# A nanobody against a MaoC-like domain

The site on this MaoC-like domain-containing protein from Actinomycetes poses a mixed chemical problem. Strands run beside helices, nonpolar side chains lie among charged ones, and a binder must make up for the water it displaces from exposed polar groups. The binder here is a nanobody, numbered sequentially along its chain rather than by an antibody scheme. All structures and outcomes come from computer prediction, with no experimental confirmation.

Target sequence: MTHAPPERLERTHAATLRTLVQYAGASGDFYEMHYDLPFARERGHAELSVHGLLKAAWLGQLVDEWFAGRGRVASFEVSYRGMDFRDQPVTCGGEVTRREGSIVELALWTKNADGDTTTTGAAVIELDDPSGSDG

Starting nanobody: EVQLVESGGGLVQPGGSLRLSCTTSTSLLRIAFAGWYRQAPGKQRELVASIAQGGGTNYADSMKGRFTISRDNARNTVFLEMNNLTTEDTAVYYCNAFVQLSSTKFRMYWGQGTQVTVSS

Here is the predicted structure of the unmutated complex.
């Protein structure tokens, strides 16, 4: 019987070229850094960059999985700190920083393959059942 | 501070239609994603539809074909057209937006909600 969500969760993603093309179409963000390799190389990068908003979506997925069926995301924010690149792993993680009644506060991050933080974020979850009854 | 104001809710008969509006206090060009969620009494809040700045839409499976999300940049408004309503569509409907605050920072905002009641 599972009583509470874990204090920490991580998931790894890697965006392929197909991923980036699909995301450009869905979001309308057609900046060439995300799909045009010669363009990226002219600007000093060996590889296509991952959309910041795609990384935010991956963090949203993490939070949704973490608290599925237990609450709702009351607030969510992200700040981009660095680039991530096609076909390189991006570790999306989060940890509980505070619990009070029905409120759970999370710190969120993405990290590149070298362990550098490339995105920071925060979320607040409002639990459906603050008493912690058999849920 | 970004504000989202929903309107267009009310009482409608089964089979009827409503159009919900979410007017934002900021340009829709700053909104990466906007959407509609709903929460029926005793149930969890669930996604109904979302729309990206570039126009891509996403719908919950149960809403496909009946509901349409759209945006009007000139009026800073996101719409939800709801057709063929049933009593199961009775809920509070909430506008949601993921807004660019700076070149590197995005934040999610919620409206206060508008009641939709489908009843004969």
């Amino acid at each position: 019987m599972t009583h509470a969500p874990p204090e920490r969760l991580e998931r790894t993603h890697a965006a392929t070229l197909r991923t980036l093309v699909q995301y450009a179409g869905a979001s309308g963000d057609f900046y060439e850094m995300h799909y045009d390799l010669p363009f990226a190389r002219e600007r000093g990068h060996a590889e296509l960059s991952v959309h910041g908003l795609l990384k935010a979506a991956w963090l949203g997925q993490l939070v949704d999985e973490w608290f599925a069926g237990r609450g709702r995301v009351a607030s969510f924010e992200v700040s981009y700190r660095g680039m991530d690149f096609r076909d390189q792993p991006v570790t999306c993680g989060g940890e509980v920083t505070r619990r009070e009644g029905s409120i759970v506060e999370l710190a969120l991050w993405t990290k590149n393959a070298d362990g550098d933080t490339t995105t920071t974020g925060a979320a607040v979850i409002e639990l459906d059942d603050p008493s912690g009854s058999d849920g | 501070e970004v504000q989202l104001v929903e309107s267009g809710g009310g009482l409608v008969q089964p089979g009827g239609s409503l159009r919900l509006s979410c007017t934002t206090s900021t340009s829709l060009l700053r909104i990466a994603f906007a959407g509609w969620y709903r929460q029926a009494p005793g149930k969890q809040r669930e996604l109904v539809a979302s729309i990206a700045q570039g126009g891509g839409t996403n719908y919950a499976d149960s809403m496909k074909g009946r509901f349409t999300i759209s945006r009007d940049n000139a009026r800073n408004t996101v719409f939800l057209e709801m057709n063929n309503l049933t009593t199961e569509d009775t809920a509070v409907y909430y506008c949601n937006a993921f807004v660019q605050l700076s070149s590197t920072k995005f934040r999610m905002y919620w409206g206060q909600g508008t009641q939709v009641t489908v009843s004969s």

Mutations are always in the nanobody. Each variant is built on and compared with the parent sequence, the best design up to that point.

## CDR3 between helix and strand

The first variant is F98I. In CDR3, F98 rests against target helix residues L53 and A56 and strand residue F76. Predicted binding is much weaker, and the model cannot place the nanobody with confidence. Isoleucine keeps the nonpolar character but probably lacks the reach and flat face needed to span helix and strand.

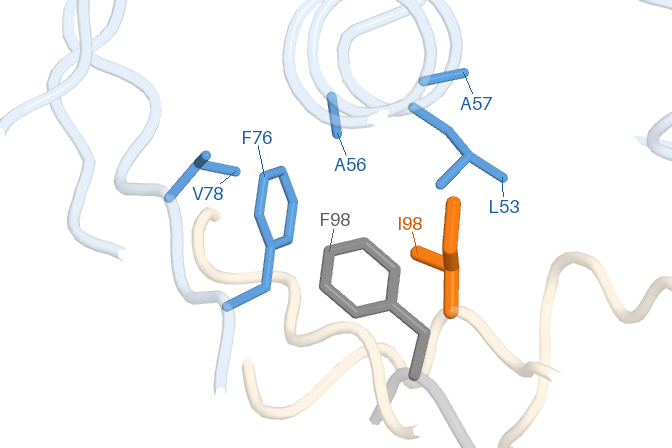
F98I near target L53, A56 and F76, with the old side chain gray, the new one orange and target residues blue. Dashes in these pictures mark polar contacts in a single prediction; some don't hold up in repeat predictions, and the text doesn't count them.

F33L+F98Y+R107H alters the same ring, along with CDR1 residue F33, which grazes target Y23, and CDR3 residue R107, which forms a salt bridge with target E77. The combination is predicted to be strongly deleterious, with no reliable binding geometry. Tyrosine may push a hydroxyl into nonpolar surroundings, and histidine is short and mostly uncharged, but the effects cannot be separated.

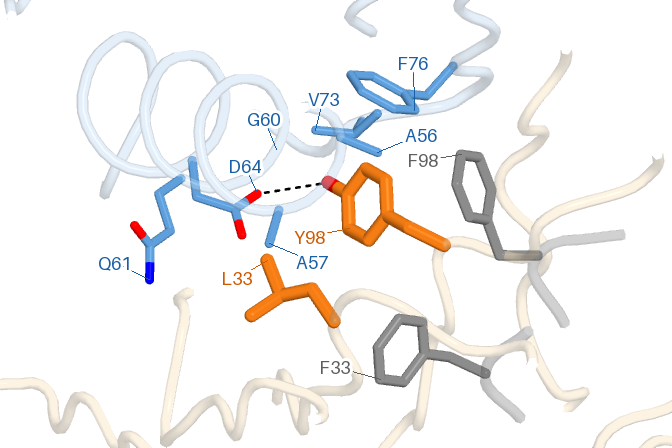
F98Y and F33L, with target residues including A56, G60, V73 and F76.

In A52M+F98I+F106V, F98 changes together with A52, which touches target S27, and F106, which lies against target L53, V78 and Y80. Predicted affinity decreases sharply, and the pose is uncertain. F98I does comparable harm alone, so this says little about the other mutations.

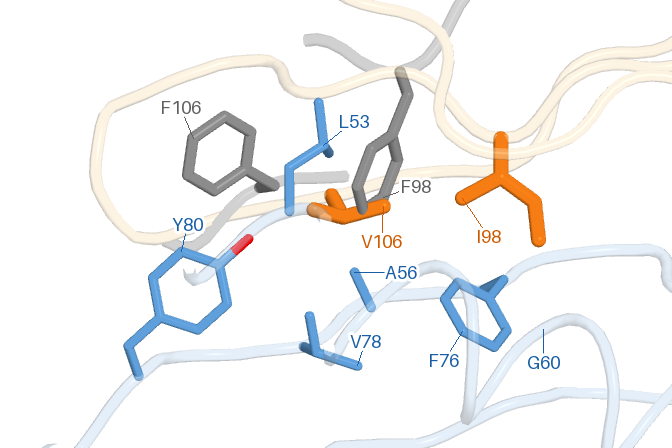
F106V and F98I, with target L53, A56, F76, V78 and Y80.

F106A removes the ring that meets target L53, V78 and Y80, from a residue whose backbone also hydrogen-bonds to that of V78. It comes out ahead in the prediction and becomes the parent sequence. A106 keeps the hydrogen bond but loses the side-chain contacts. Nanobody A52 also loses its packing against target S27, and nanobody T104 against target Y80. The contacts do not explain the gain, although a smaller side chain might let the backbones pair more comfortably.

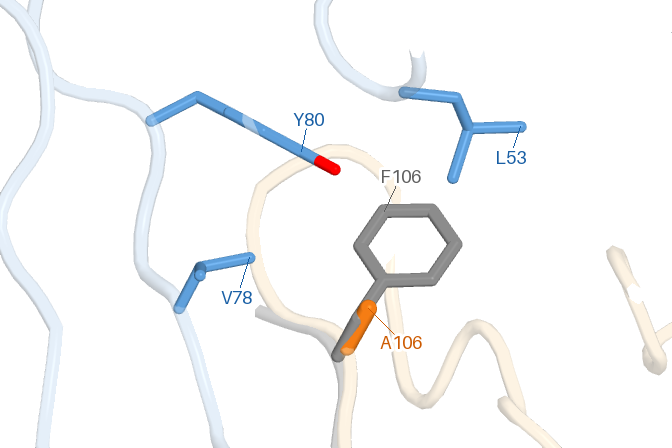
F106A beside target L53, V78 and Y80.

## The loops facing the helices

Q53K+Q100E replaces a CDR2 glutamine that brushes target S27 and a CDR3 glutamine that leans on target L53. Predicted binding is stronger, and both mutations join the parent sequence. K53 lightly touches target A26 and S27, while E100 stays against target L53. Neither new charge forms a salt bridge with the target, so the cause is unclear and neither mutation can take the credit.

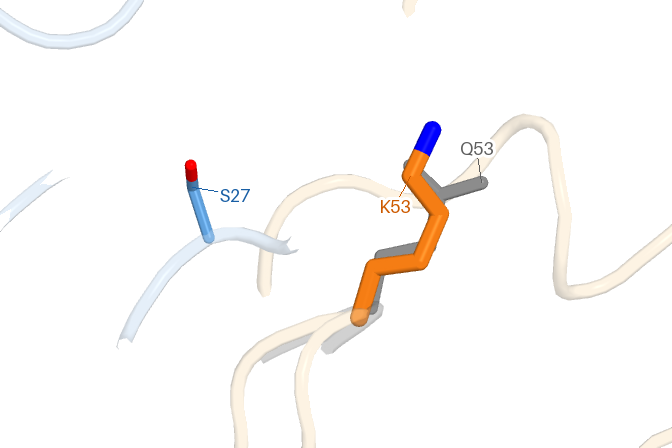
Q53K near target S27.

G55S adds a side chain to a CDR2 glycine in slight contact with target A26. It is predicted to be neutral and is not kept. Serine makes the same faint contact, which suggests room for a small residue but no partner for its hydroxyl.

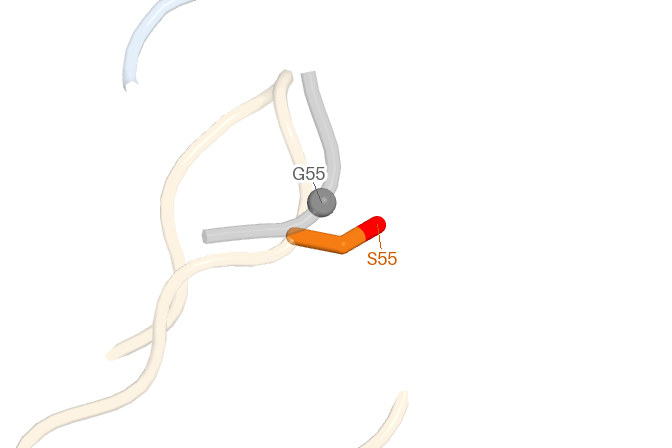
G55S, with no target residue near enough to be drawn.

## The charged face of the strand

A32T+R107N changes A32, which sits against target L53, and the arginine paired with target E77. The variant falls far behind in the prediction, without a dependable pose. Asparagine cannot make a salt bridge, and threonine may crowd the leucine; either could be responsible.

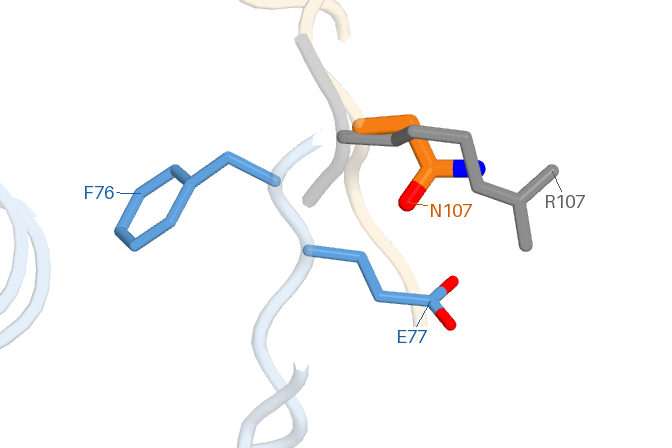
R107N laid onto the parent's pose, beside target F76 and E77.

R107E alone reverses the charge facing target E77. Predicted affinity decreases greatly. E107 still lies against E77, so two carboxylates are now neighbors where there was a salt bridge. Lost attraction and added repulsion are the likely causes.

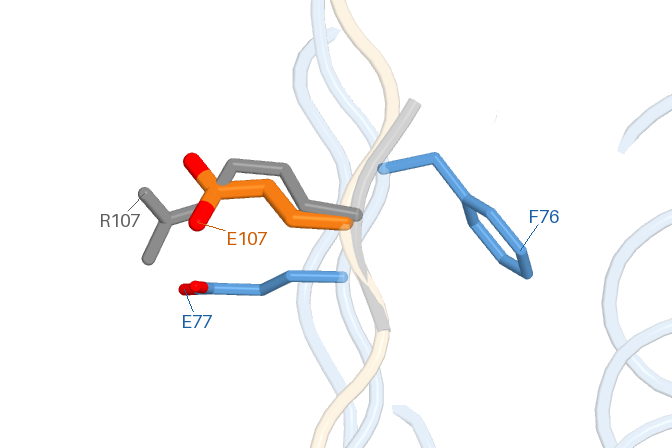
R107E beside target F76 and E77.

## CDR3 with CDR1 and CDR2

F33L+E100Q+A106F involves F33, which in this parent sequence rests on target Y23, E100 beside target L53, and A106, backbone-paired with target V78. Predicted binding is far weaker, and the complex is poorly defined. Two of the mutations undo earlier accepted changes, which may contribute, but their shares and that of F33L are unknown.

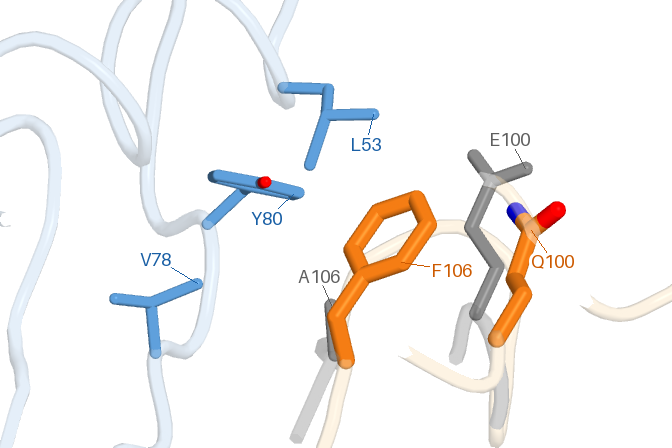
A106F and E100Q near target L53, V78 and Y80.

K53Y+S103L+M108I covers two marginal contacts, K53 near target A26 and S27 and S103 near target Y80, and one extensive contact. M108 lies across target V73, S75 and F76 and pairs with the F76 backbone. The set is predicted to be highly deleterious and yields no trustworthy pose. Branched isoleucine may fit poorly where flexible methionine does well, though the two bulkier substitutions could also matter.

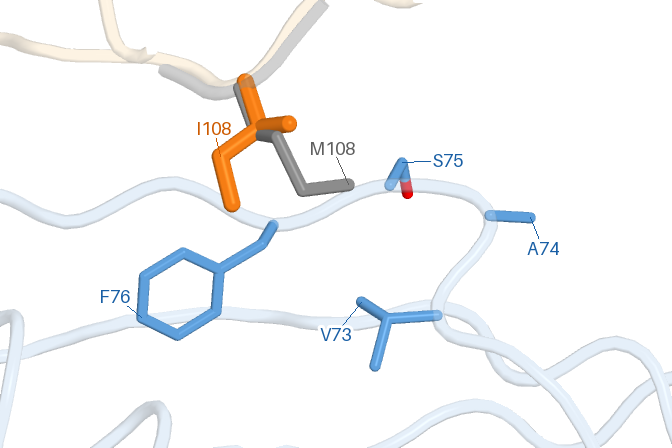
M108I laid onto the parent's pose, with target V73, A74, S75 and F76.

F98I+T104I changes the ring against target L53, A56 and F76, plus T104, whose backbone hydrogen-bonds to that of target Y80. It comes out well behind in the prediction, with its placement unresolved. Loss of the ring is probably sufficient, leaving the effect of T104I unknown.

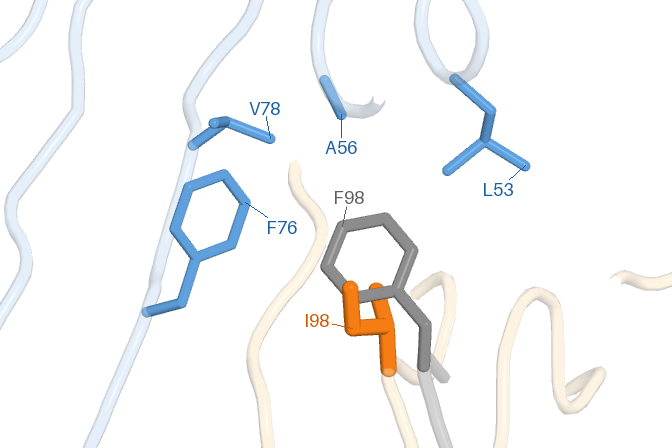
F98I with target L53, A56, F76 and V78.

G54A adds a methyl group where the CDR2 backbone hydrogen-bonds to that of target S27. Predicted affinity is essentially unchanged, and the parent sequence stays. A54 loses the bond and only skims target S27 and G28, so this bond appears dispensable.

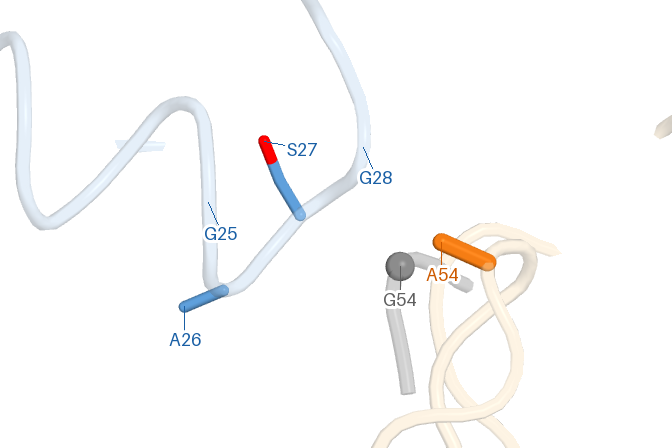
G54A beside target G25, A26, S27 and G28.

K53S+G54M+R107Y combines those CDR2 positions near target S27 with the partner of target E77. Predicted binding weakens greatly, and no convincing arrangement emerges. Tyrosine removes the positive charge, a plausible cause given R107E, but methionine may also be too large for position 54.

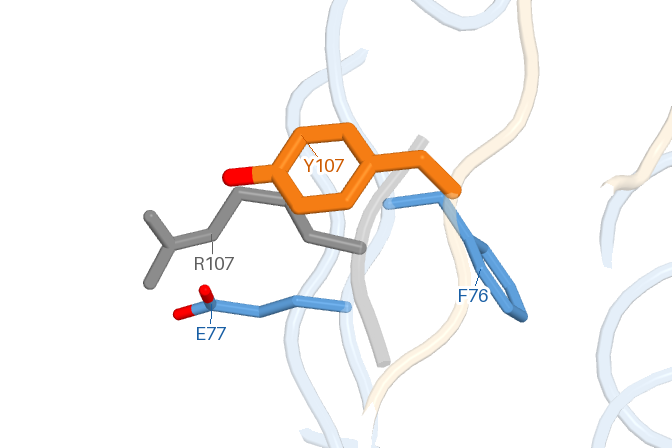
R107Y beside target F76 and E77.

F98V+E100Q+R107F alters two residues touching target L53, as well as the arginine facing target E77. Predicted affinity drops steeply, and the docking is again uncertain. Losing both the ring at 98 and the charge at 107 fits the earlier results, although no mutation is isolated here.

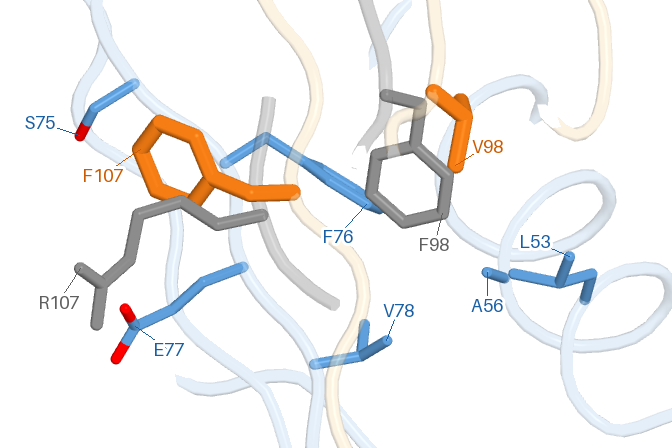
F98V and R107F, with target residues including L53, A56, F76 and E77.

F33L+G56A+S103P changes F33, against target Y23, and two residues in faint contact, G56 with target A26 and S103 with target Y80. It is predicted to be beneficial and becomes the parent sequence. L33 has no steady target contact, nanobody A56 now nestles against target A26, and P103 remains marginal. The added methyl contact or a proline-stiffened CDR3 might help, but the contributions cannot be separated. F33L also appears in two deleterious variants, so it is at least tolerable in this company.

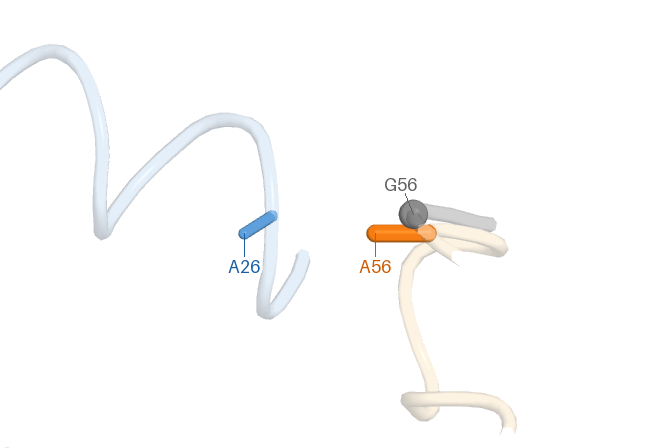
G56A beside target A26.

## What the target wants

The best design carries F33L+Q53K+G56A+Q100E+S103P+F106A. It has a confidently modelled interface and comes out far ahead of the start in the prediction.

Final nanobody: EVQLVESGGGLVQPGGSLRLSCTTSTSLLRIALAGWYRQAPGKQRELVASIAKGGATNYADSMKGRFTISRDNARNTVFLEMNNLTTEDTAVYYCNAFVELSPTKARMYWGQGTQVTVSS

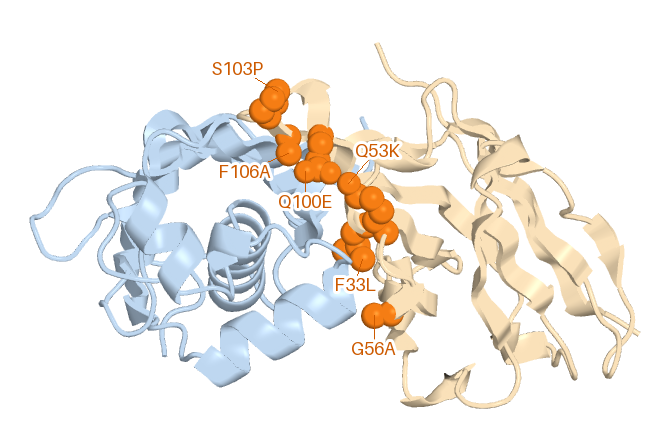
The final complex, with the target pale blue, the nanobody pale orange and side chains that differ from the start as orange spheres.

The predictions favor a CDR3 that runs along the target strand, with nanobody positions 104, 106 and 108 pairing backbone to backbone with target Y80, V78 and F76. Framework W110 adds hydrogen bonds to the backbone of target V73 and A74, and framework Q44 to target G69 and D128, though neither is varied here.

The clearest side-chain preferences are phenylalanine at 98, against target L53, A56 and F76, and arginine at 107, opposite target E77. Alanine is favored over phenylalanine at 106, despite touching less. Methionine at 108 and alanine at 32 are sensible to keep, on weaker evidence. In CDR2, positions 54 and 55 tolerate small side chains, and alanine at 56 is favored only as part of a combination.

The predictions argue against replacing the ring at 98 with a smaller branched side chain, placing an acid opposite target E77, and assuming that more nonpolar contact always helps.